The binder covers a mixed surface on its target, an antitoxin Xre/MbcA/ParS toxin-binding domain-containing protein from Pseudomonas. Helices and loops there present hydrophobic side chains alongside acidic residues and an arginine. All structures and outcomes described here are computed rather than measured, so they are plausible but unverified.

Target sequence: MLHDLVHEGLPFEYLDRIASLLQAQRVVITKAICIAPSTLARRAIAGRFNAVESDRLVALVAVFEEALSLFENDVAAATEWMSSPVRGLGSKCPLDMLGTRVETKAVFDFIGQLERGVLV

Starting minibinder, 74 residues: SEENLSPEEKEKVEKAIEEIKNLPGDEESEEIIAEILKGMSEDELDALEIKAIKRGNAANRRIFVRVLAGLASQ

Co-folded model of the target and the binder:
């Protein structure tokens, strides 16, 4: 079901829903999924994101949900953390690590370490 | 990393976690956290980042993350 929706492209309205979820400006989301302003305008007209953009949006929400759990449902803290340089991620922001699957996996693995409180 | 820490360094990290955990989360708390972190080595900071985030209240956790991010930006 979700994989079919990602393949078909998420509806464009999900952009503002995700921004609201993070309590963040739209530009935070579009930067995180690596979409240029001209491409975004074309997606707005089309009414849907493409498959790659949609996969990045799903990954963003998944990372946010893990960060939200880490911060005990404090949305502002989770979003602030995701927007901040993180020492264990080589001083990169988690929101800047969603452009490739390798980087996204590194974010998930690090959140797991934070949840357990152990270095591995 | 924690495996590179001496027993004394591990105790220092644990003491820092307890001090941060007990702070009220106000403006003075930020200064205190900054002073605690200033006295730590890179390996101690790595361990502290992993161990401390789940141990504080929400206000201290937010301040701790902000102070660490400031150090990472330098």
């Amino acid at each position: 079901m979700l994989h079919d929706l990602v393949h078909e492209g998420l509806p464009f309205e999900y952009l503002d829903r995700i921004a609201s979820l993070l309590q963040a400006q739209r530009v935070v989301i579009t930067k995180a999924i690596c979409i240029a302003p001209s491409t975004l305008a074309r997606r707005a007209i089309a009414g849907r994101f493409n498959a790659v953009e949609s996969d990045r949006l799903v990954a963003l929400v998944a990372v946010f949900e893990e960060a939200l759990s880490l911060f005990e449902n404090d949305v502002a803290a989770a979003t602030e953390w995701m927007s901040s340089p993180v020492r264990g991620l080589g001083s990169k922001c988690p929101l800047d690590m969603l452009g490739t699957r390798v980087e996204t996996k590194a974010v998930f693995d690090f959140i797991g370490q934070l949840e357990r409180g152990v270095l591995v | 990393s924690e495996e590179n820490l001496s027993p004394e360094e591990k105790e220092k990290v644990e003491k820092a976690i307890e001090e941060i955990k007990n702070l009220p989360g106000d403006e003075e708390s930020e200064e205190i956290i900054a002073e605690i972190l200033k006295g730590m080595s890179e390996d101690e900071l790595d361990a502290l980042e992993i161990k401390a985030i789940k141990r504080g209240n929400a206000a201290n956790r937010r301040i701790f993350v902000r102070v660490l991010a400031g150090l990472a930006s330098q």

Each step mutates the incumbent, the best binder so far, and its mutations carry forward only if they improve on it.

## Step 1: Arg61Ser

Does Arg61Ser make the binder stick better to the target? No, it makes predicted binding much worse. Arg61, on binder helix 4, lies against target Phe71 and forms a salt bridge with target Glu72. Serine is short and uncharged, so it probably does neither job, and the variant has no reliable placement on the target. The starting design remains the incumbent.

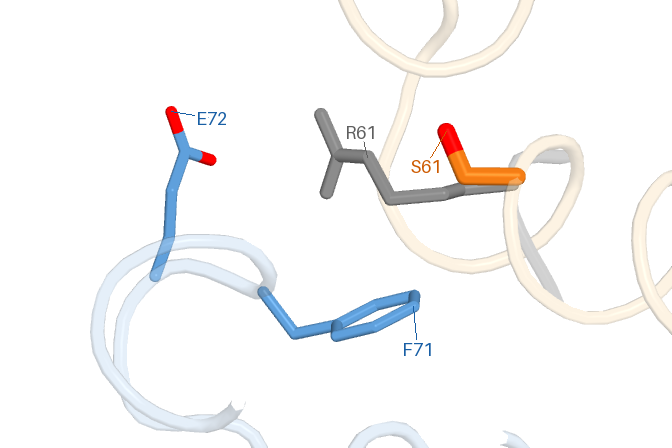
Arg61Ser overlaid on the earlier pose near target Phe71 and Glu72, with the old side chain gray, the new one orange and target residues blue. Only one of the repeated predictions is pictured each time, with dashes for its possible hydrogen bonds; the discussion ignores those that don't recur across predictions.

## Step 2: Glu42Asp/Glu49Gln/Ile50Lys

True or false: Glu42Asp/Glu49Gln/Ile50Lys strengthens binding. False; modelled binding gets far weaker, and the set is dropped. On binder helix 3, Glu42 and Glu49 both engage target Arg87, while Ile50 nestles among target Phe110, Gly117, Val118 and Leu119. Shortening one acid, neutralizing the other and putting a charge into a greasy patch could each hurt, but their shares cannot be separated, and the variant's pose is uncertain.

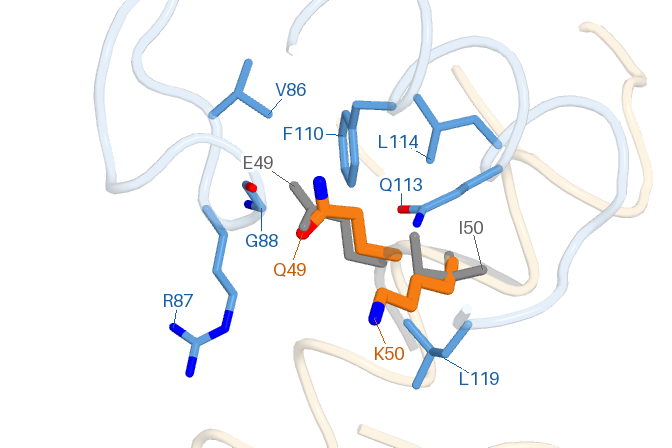
Glu49Gln and Ile50Lys overlaid on the earlier pose, with target Arg87, Gly88, Phe110 and Leu119.

## Step 3: Glu49Ile

What does Glu49Ile do to binding? It sharply weakens predicted binding. The binder's Glu49 hydrogen-bonds to the backbone of target Arg87 and Gly88 and rests against target Arg87 and Phe110. An isoleucine side chain cannot accept hydrogen bonds, which may be why no convincing complex emerges. Glu49 stays.

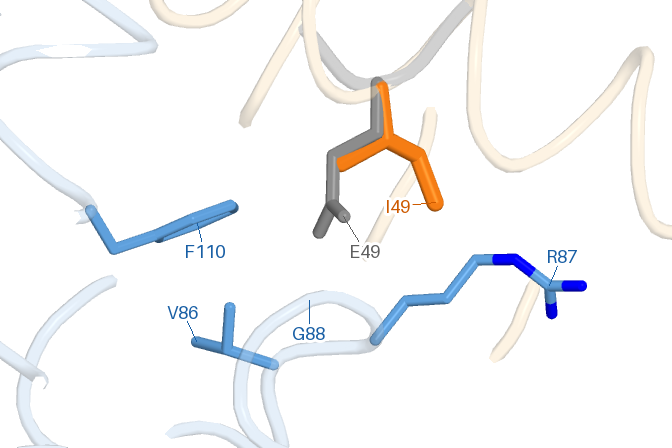
Glu49Ile overlaid on the earlier pose, with target Val86, Arg87, Gly88 and Phe110.

## Step 4: Ala69Phe

After Ala69Phe, does the binder hold the target more or less avidly? Far less avidly, the prediction suggests. Ala69, on binder helix 4, only grazes target Ser84 and Pro85. Such light contact need not mean spare room: a phenyl ring probably crowds this spot, and the variant finds no dependable fit. The incumbent keeps alanine.

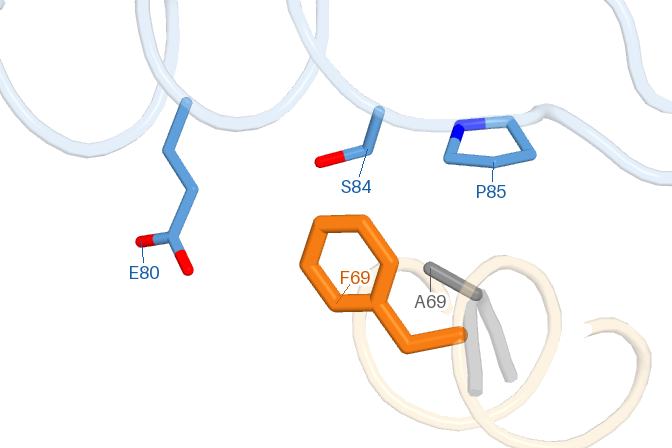
Ala69Phe overlaid on the earlier pose, with target Glu80, Ser84 and Pro85.

## Step 5: Ile50Leu/Lys51Arg/Ser73Ala

Would you expect Ile50Leu/Lys51Arg/Ser73Ala to help the binder stick? Computed binding gets worse, so none of these is kept. Binder Ile50 occupies the hydrophobic patch around target Phe110, while binder Lys51 and Ser73 merely brush target Gly117 and Pro85, respectively. Leucine's different branching may suit the patch less well, but with simultaneous mutations and an uncertain new pose, that is a guess.

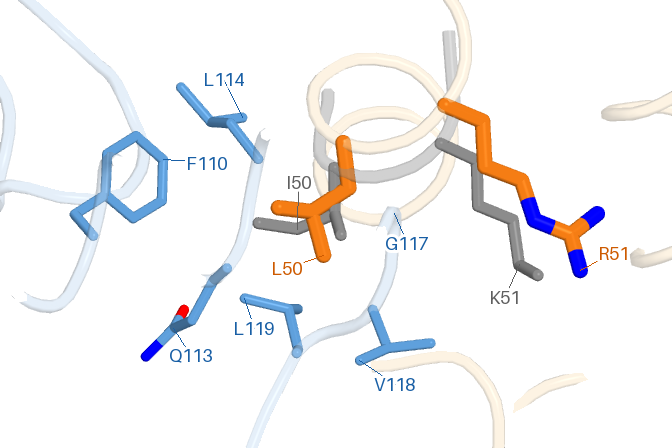
Ile50Leu and Lys51Arg with target Phe110, Gly117, Val118 and Leu119.

## Step 6: Arg62Lys

True or false: Arg62Lys tightens binding. False; predicted binding weakens, and arginine stays. On binder helix 4, either residue forms a salt bridge with target Asp74 and touches target Ala77, so the contacts do not explain the loss. Arginine's broader charged group may simply pair better with this acidic area.

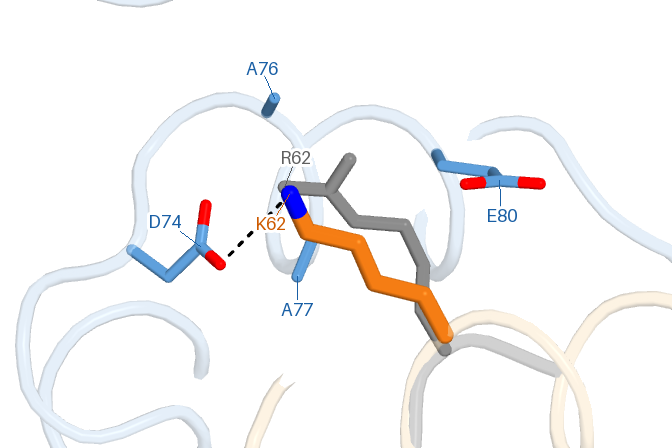
Arg62Lys with target Asp74, Ala76, Ala77 and Glu80.

## Step 7: Leu48Ile

What effect does Leu48Ile have? It strengthens predicted binding, and the variant becomes the incumbent. Position 48, on binder helix 3, makes no lasting contact with the target before or after, so the gain has no direct explanation at the interface. Isoleucine might adjust the binder's own packing and with it how the helix is presented.

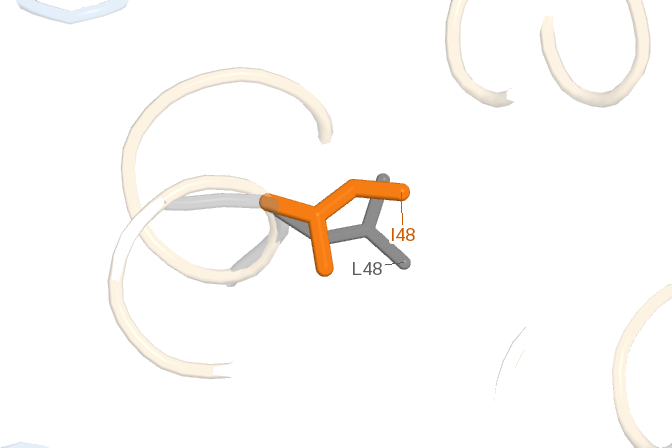
Leu48Ile, with no target residue near enough to draw.

## Step 8: Ile17Val/Ile53Ala/Arg62Lys

After Ile17Val/Ile53Ala/Arg62Lys, is binding more or less avid? Much less avid in the model, and the incumbent stands. Ile53, on binder helix 3, touches target Leu70, Phe71 and Leu114, of which alanine reaches only Leu114. Binder position 62 trades the incumbent's salt bridge with target Glu80 for one with target Asp74, and position 17, on binder helix 1, stays out of the interface. Lost hydrophobic packing plausibly adds to the cost already seen for lysine.

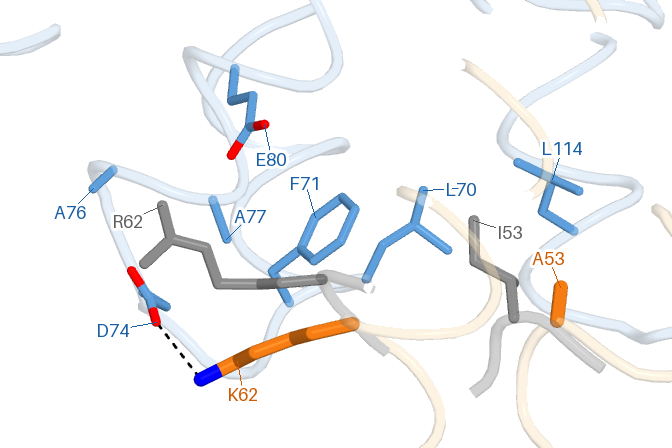
Ile53Ala and Arg62Lys with target Leu70, Phe71, Asp74, Glu80 and Leu114.

## Step 9: Ala72Lys

Does Ala72Lys give the binder a better grip? No, predicted binding stays roughly where it was. Ala72, on binder helix 4, touches target Pro85 and uses its backbone to hydrogen-bond with target Ser91. With lysine these contacts disappear, while binder Leu68 comes against target Arg87. Either the old contacts matter little or the new one compensates. The mutation is not kept.

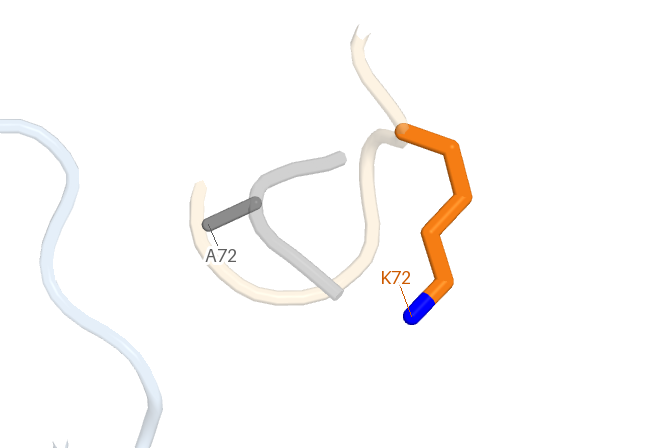
Ala72Lys with the old binder overlaid on the new pose and no target residue near enough to draw.

## Step 10: Arg66Gly

True or false: Arg66Gly strengthens binding. False; computed binding falls steeply, so Arg66 remains. Glycine removes the side chain that forms a salt bridge with target Glu80, and its flexibility may also loosen binder helix 4. Either could explain why the variant has no well-defined position on the target.

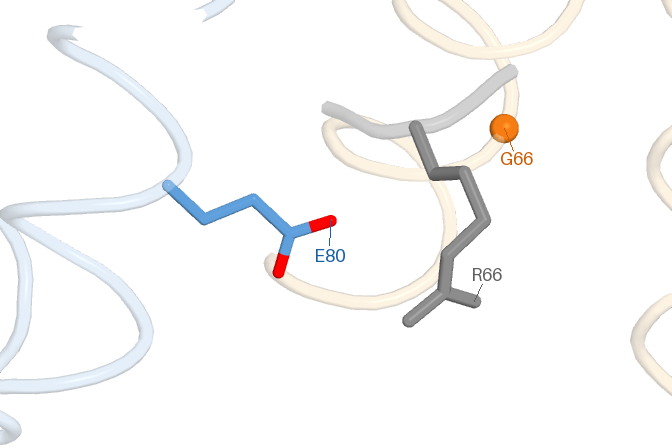
Arg66Gly with target Glu80.

## Step 11: Glu42Asp/Leu45Tyr/Arg61Phe

What does Glu42Asp/Leu45Tyr/Arg61Phe do to binding? It greatly weakens modelled binding and is discarded. Binder Glu42 pairs with the charge of target Arg87 while binder Leu45 leans on that same residue, an arrangement that a shorter acid and a bulky ring could disturb. Phenylalanine at binder position 61 also cannot keep the salt bridge to target Glu72. No trustworthy pose results, and no single mutation can be blamed.

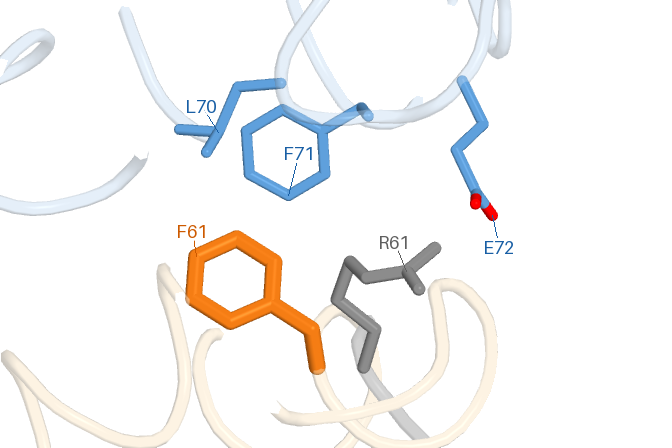
Arg61Phe overlaid on the earlier pose, with target Leu70, Phe71 and Glu72.

## Step 12: Leu45Gln/Arg55Gln/Val65Ile

With Leu45Gln/Arg55Gln/Val65Ile, does the binder attach more or less avidly? Far less avidly, by prediction, so the incumbent holds. Binder Leu45 flanks target Arg87, binder Val65 sits against target Phe71 and Trp81, and binder Arg55 has no regular target partner. Glutamine may supply poorer nonpolar packing at 45, or isoleucine may overfill the space beside the aromatic rings. The new complex is too uncertain to decide.

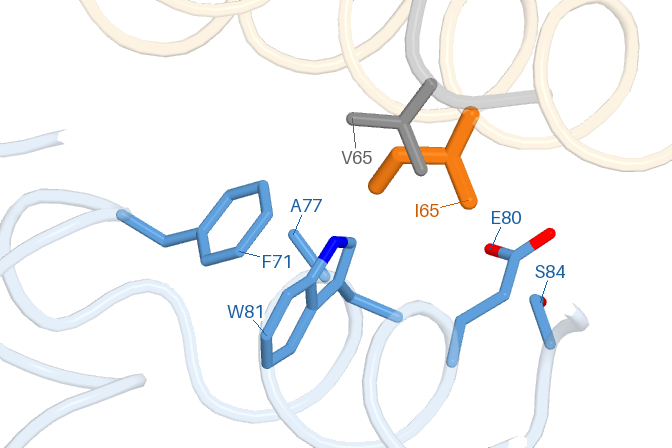
Val65Ile with target Phe71, Ala77, Glu80, Trp81 and Ser84.

## Step 13: Ala58Val

Does Ala58Val make the binder stick better? No, predicted binding is about the same. Alanine at this spot on binder helix 4 has no consistent target contact, whereas valine reaches target Glu72, and binder Arg61 gains a hydrogen bond to the backbone of target Leu70. Added contacts evidently need not improve a design, and the incumbent is unchanged.

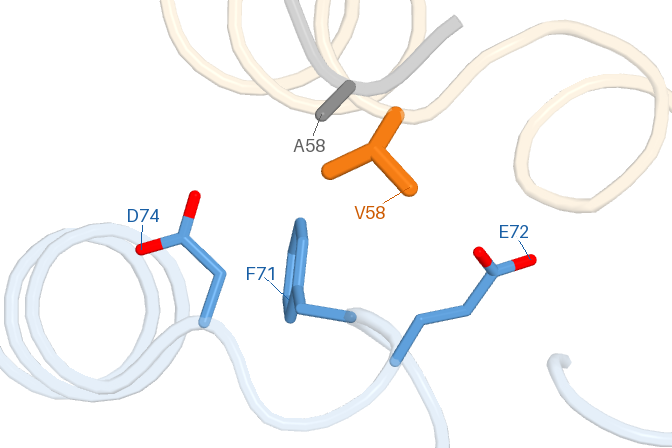
Ala58Val with target Phe71, Glu72 and Asp74.

## Step 14: Glu42Gln

True or false: Glu42Gln improves binding. False; computed binding is essentially unchanged, and glutamate is retained. The binder's backbone at 42 still hydrogen-bonds to target Arg87, and the side chain's salt bridge to that arginine becomes a hydrogen bond. The charge here seems dispensable when a polar group of similar reach takes over.

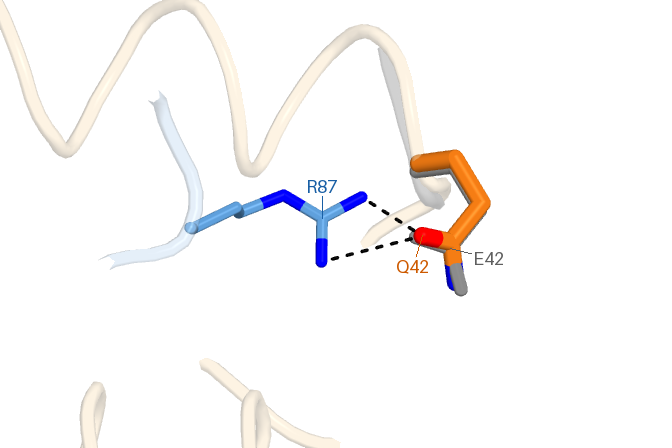
Glu42Gln with target Arg87.

## Step 15: Ala69Met

How does Ala69Met affect binding? It severely weakens predicted binding and is set aside. Where the binder's alanine skims target Ser84 and Pro85, methionine leaves no credible bound arrangement. A flexible side chain thus fares like the rigid phenylalanine of step 4, which suggests that size is the problem.

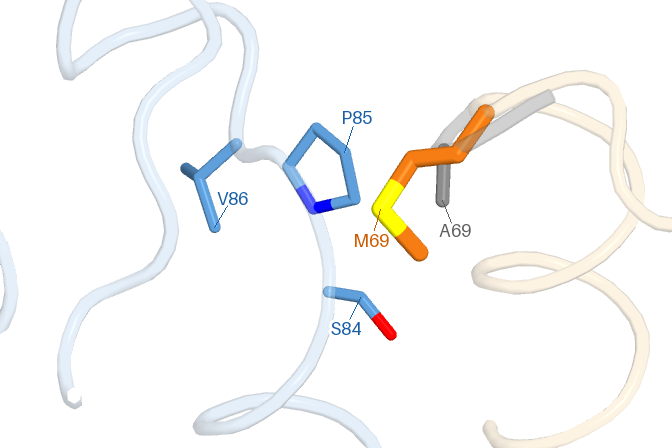
Ala69Met overlaid on the earlier pose, with target Ser84, Pro85 and Val86.

## Step 16: Arg61Gln

After Arg61Gln, is the target bound more or less avidly? Less avidly, the model indicates, so arginine stays. Glutamine still lies against target Phe71 but loses the salt bridge with target Glu72. Together with the heavier setback for serine in step 1, this suggests that both length and positive charge contribute.

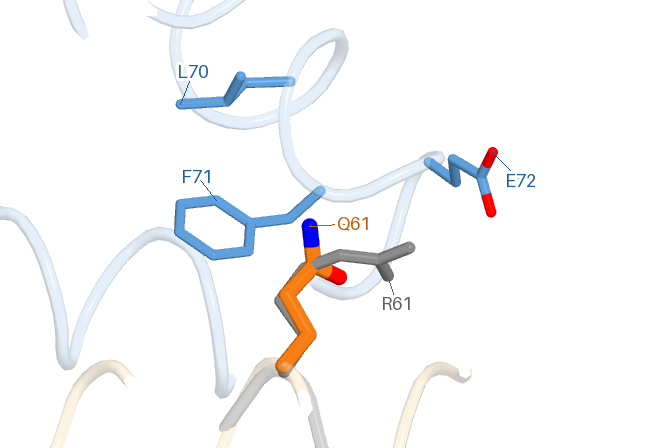
Arg61Gln with target Leu70, Phe71 and Glu72.

## Step 17: Ala47Val/Ile53Phe/Ala58Val

Does Ala47Val/Ile53Phe/Ala58Val help the binder stick? Yes, it greatly improves predicted binding, and the whole set enters the incumbent. On binder helix 3, Val47 reaches target Leu119, where alanine had no steady partner, and Phe53 keeps isoleucine's contacts with target Leu70, Phe71 and Leu114. Binder Val58 now meets target Phe71 and Glu72. Binder Arg61 gains a hydrogen bond to the backbone of target Leu70, while binder Ala72 loses its bond to target Ser91.

The larger ring may fill the hydrophobic patch more completely, with the valines extending the covered area. Ala58Val alone made little difference, so the gain probably needs at least one of the other mutations, though neither is tested by itself.

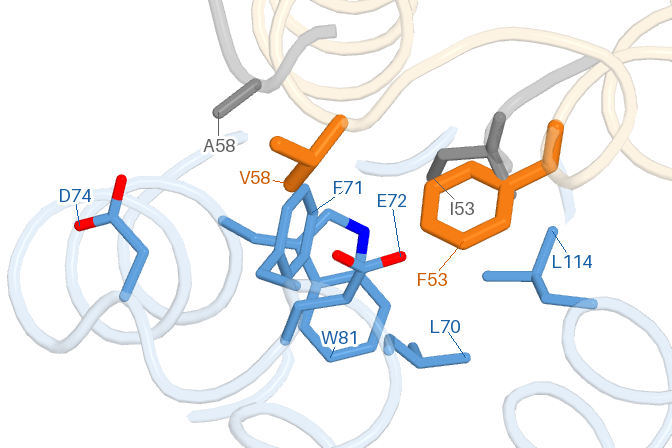
Ile53Phe and Ala58Val with target Leu70, Phe71, Glu72 and Leu114.

## Step 18: Arg62Met

True or false: Arg62Met strengthens binding. False; it is predicted to make binding far weaker and is dropped. In the incumbent, Arg62 forms salt bridges with target Asp74 and Glu80 and lies across target Ala76 and Ala77. Methionine is long but uncharged, and the variant cannot be placed with confidence. Since lysine cost less in step 6, positive charge appears to matter here.

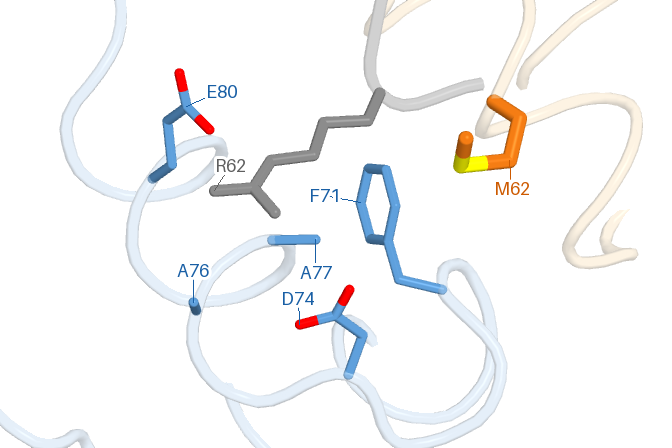
Arg62Met overlaid on the earlier pose, with target Asp74, Ala76, Ala77 and Glu80.

## Step 19: Gly56Leu

What does Gly56Leu do to binding? It strengthens modelled binding and is carried forward. Position 56 lies in the binder's loop between helices 3 and 4, and neither residue stays in touch with the target, so contacts do not account for the gain. Replacing a flexible glycine may steady the link between the helices that form the interface.

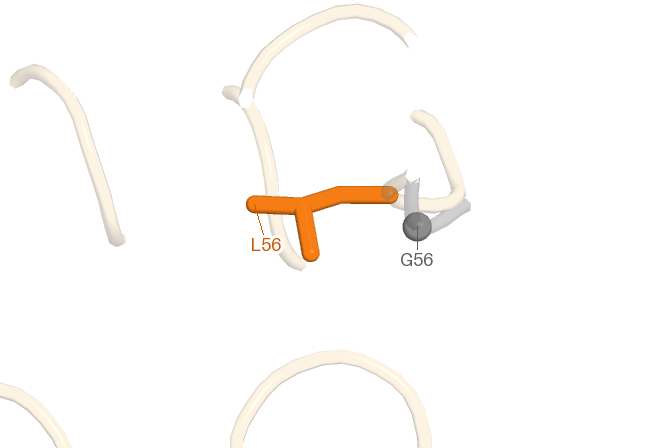
Gly56Leu, with no target residue near enough to draw.

## The resulting design

The best design overall carries Ala47Val/Leu48Ile/Ile53Phe/Gly56Leu/Ala58Val. It is predicted to bind far better than the starting design, and its interface is modelled with confidence.

Final sequence: SEENLSPEEKEKVEKAIEEIKNLPGDEESEEIIAEILKGMSEDELDVIEIKAFKRLNVANRRIFVRVLAGLASQ

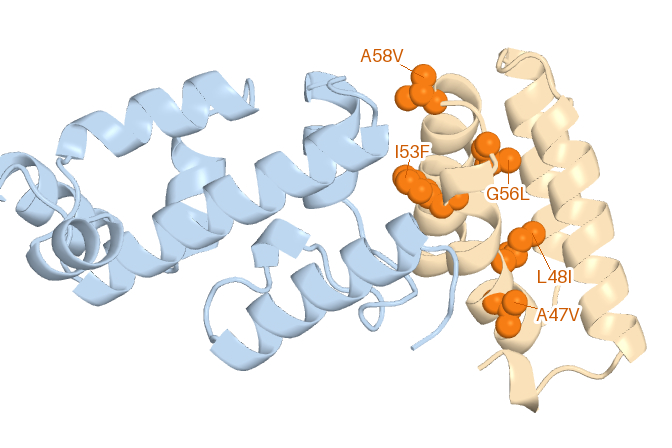
The whole final complex, with the target pale blue, the binder pale orange and side chains that differ from the start as orange spheres.

## What this target wants

On binder helix 3, the predictions favor hydrophobic side chains facing the target's nonpolar patches: a large one at 53 against target Leu70, Phe71 and Leu114, and isoleucine at 50 near target Phe110. Binder Phe53, Val47 and Val58 are supported as a set. The target's loop at Arg87 and Gly88 appears to need a hydrogen-bond acceptor, supplied by binder Glu49. Binder Glu42, Leu45 and Asp46 surround the same arginine, and glutamine serves about equally well at 42.

On binder helix 4, the predictions favor arginines at 61, 62 and 66, opposite the target's acidic Glu72, Asp74 and Glu80. Binder Val65 covers target Phe71 and Trp81, and binder position 69 does best kept small. Away from the interface, binder Ile48 and Leu56 also help, perhaps by shaping the fold.

The predictions argue against shortening or neutralizing those arginines, making binder position 49 hydrophobic, and adding bulk at 69. More tentatively, because the mutations came in groups, they also disfavor a charge at binder position 50, a small residue at 53, and replacing Leu45.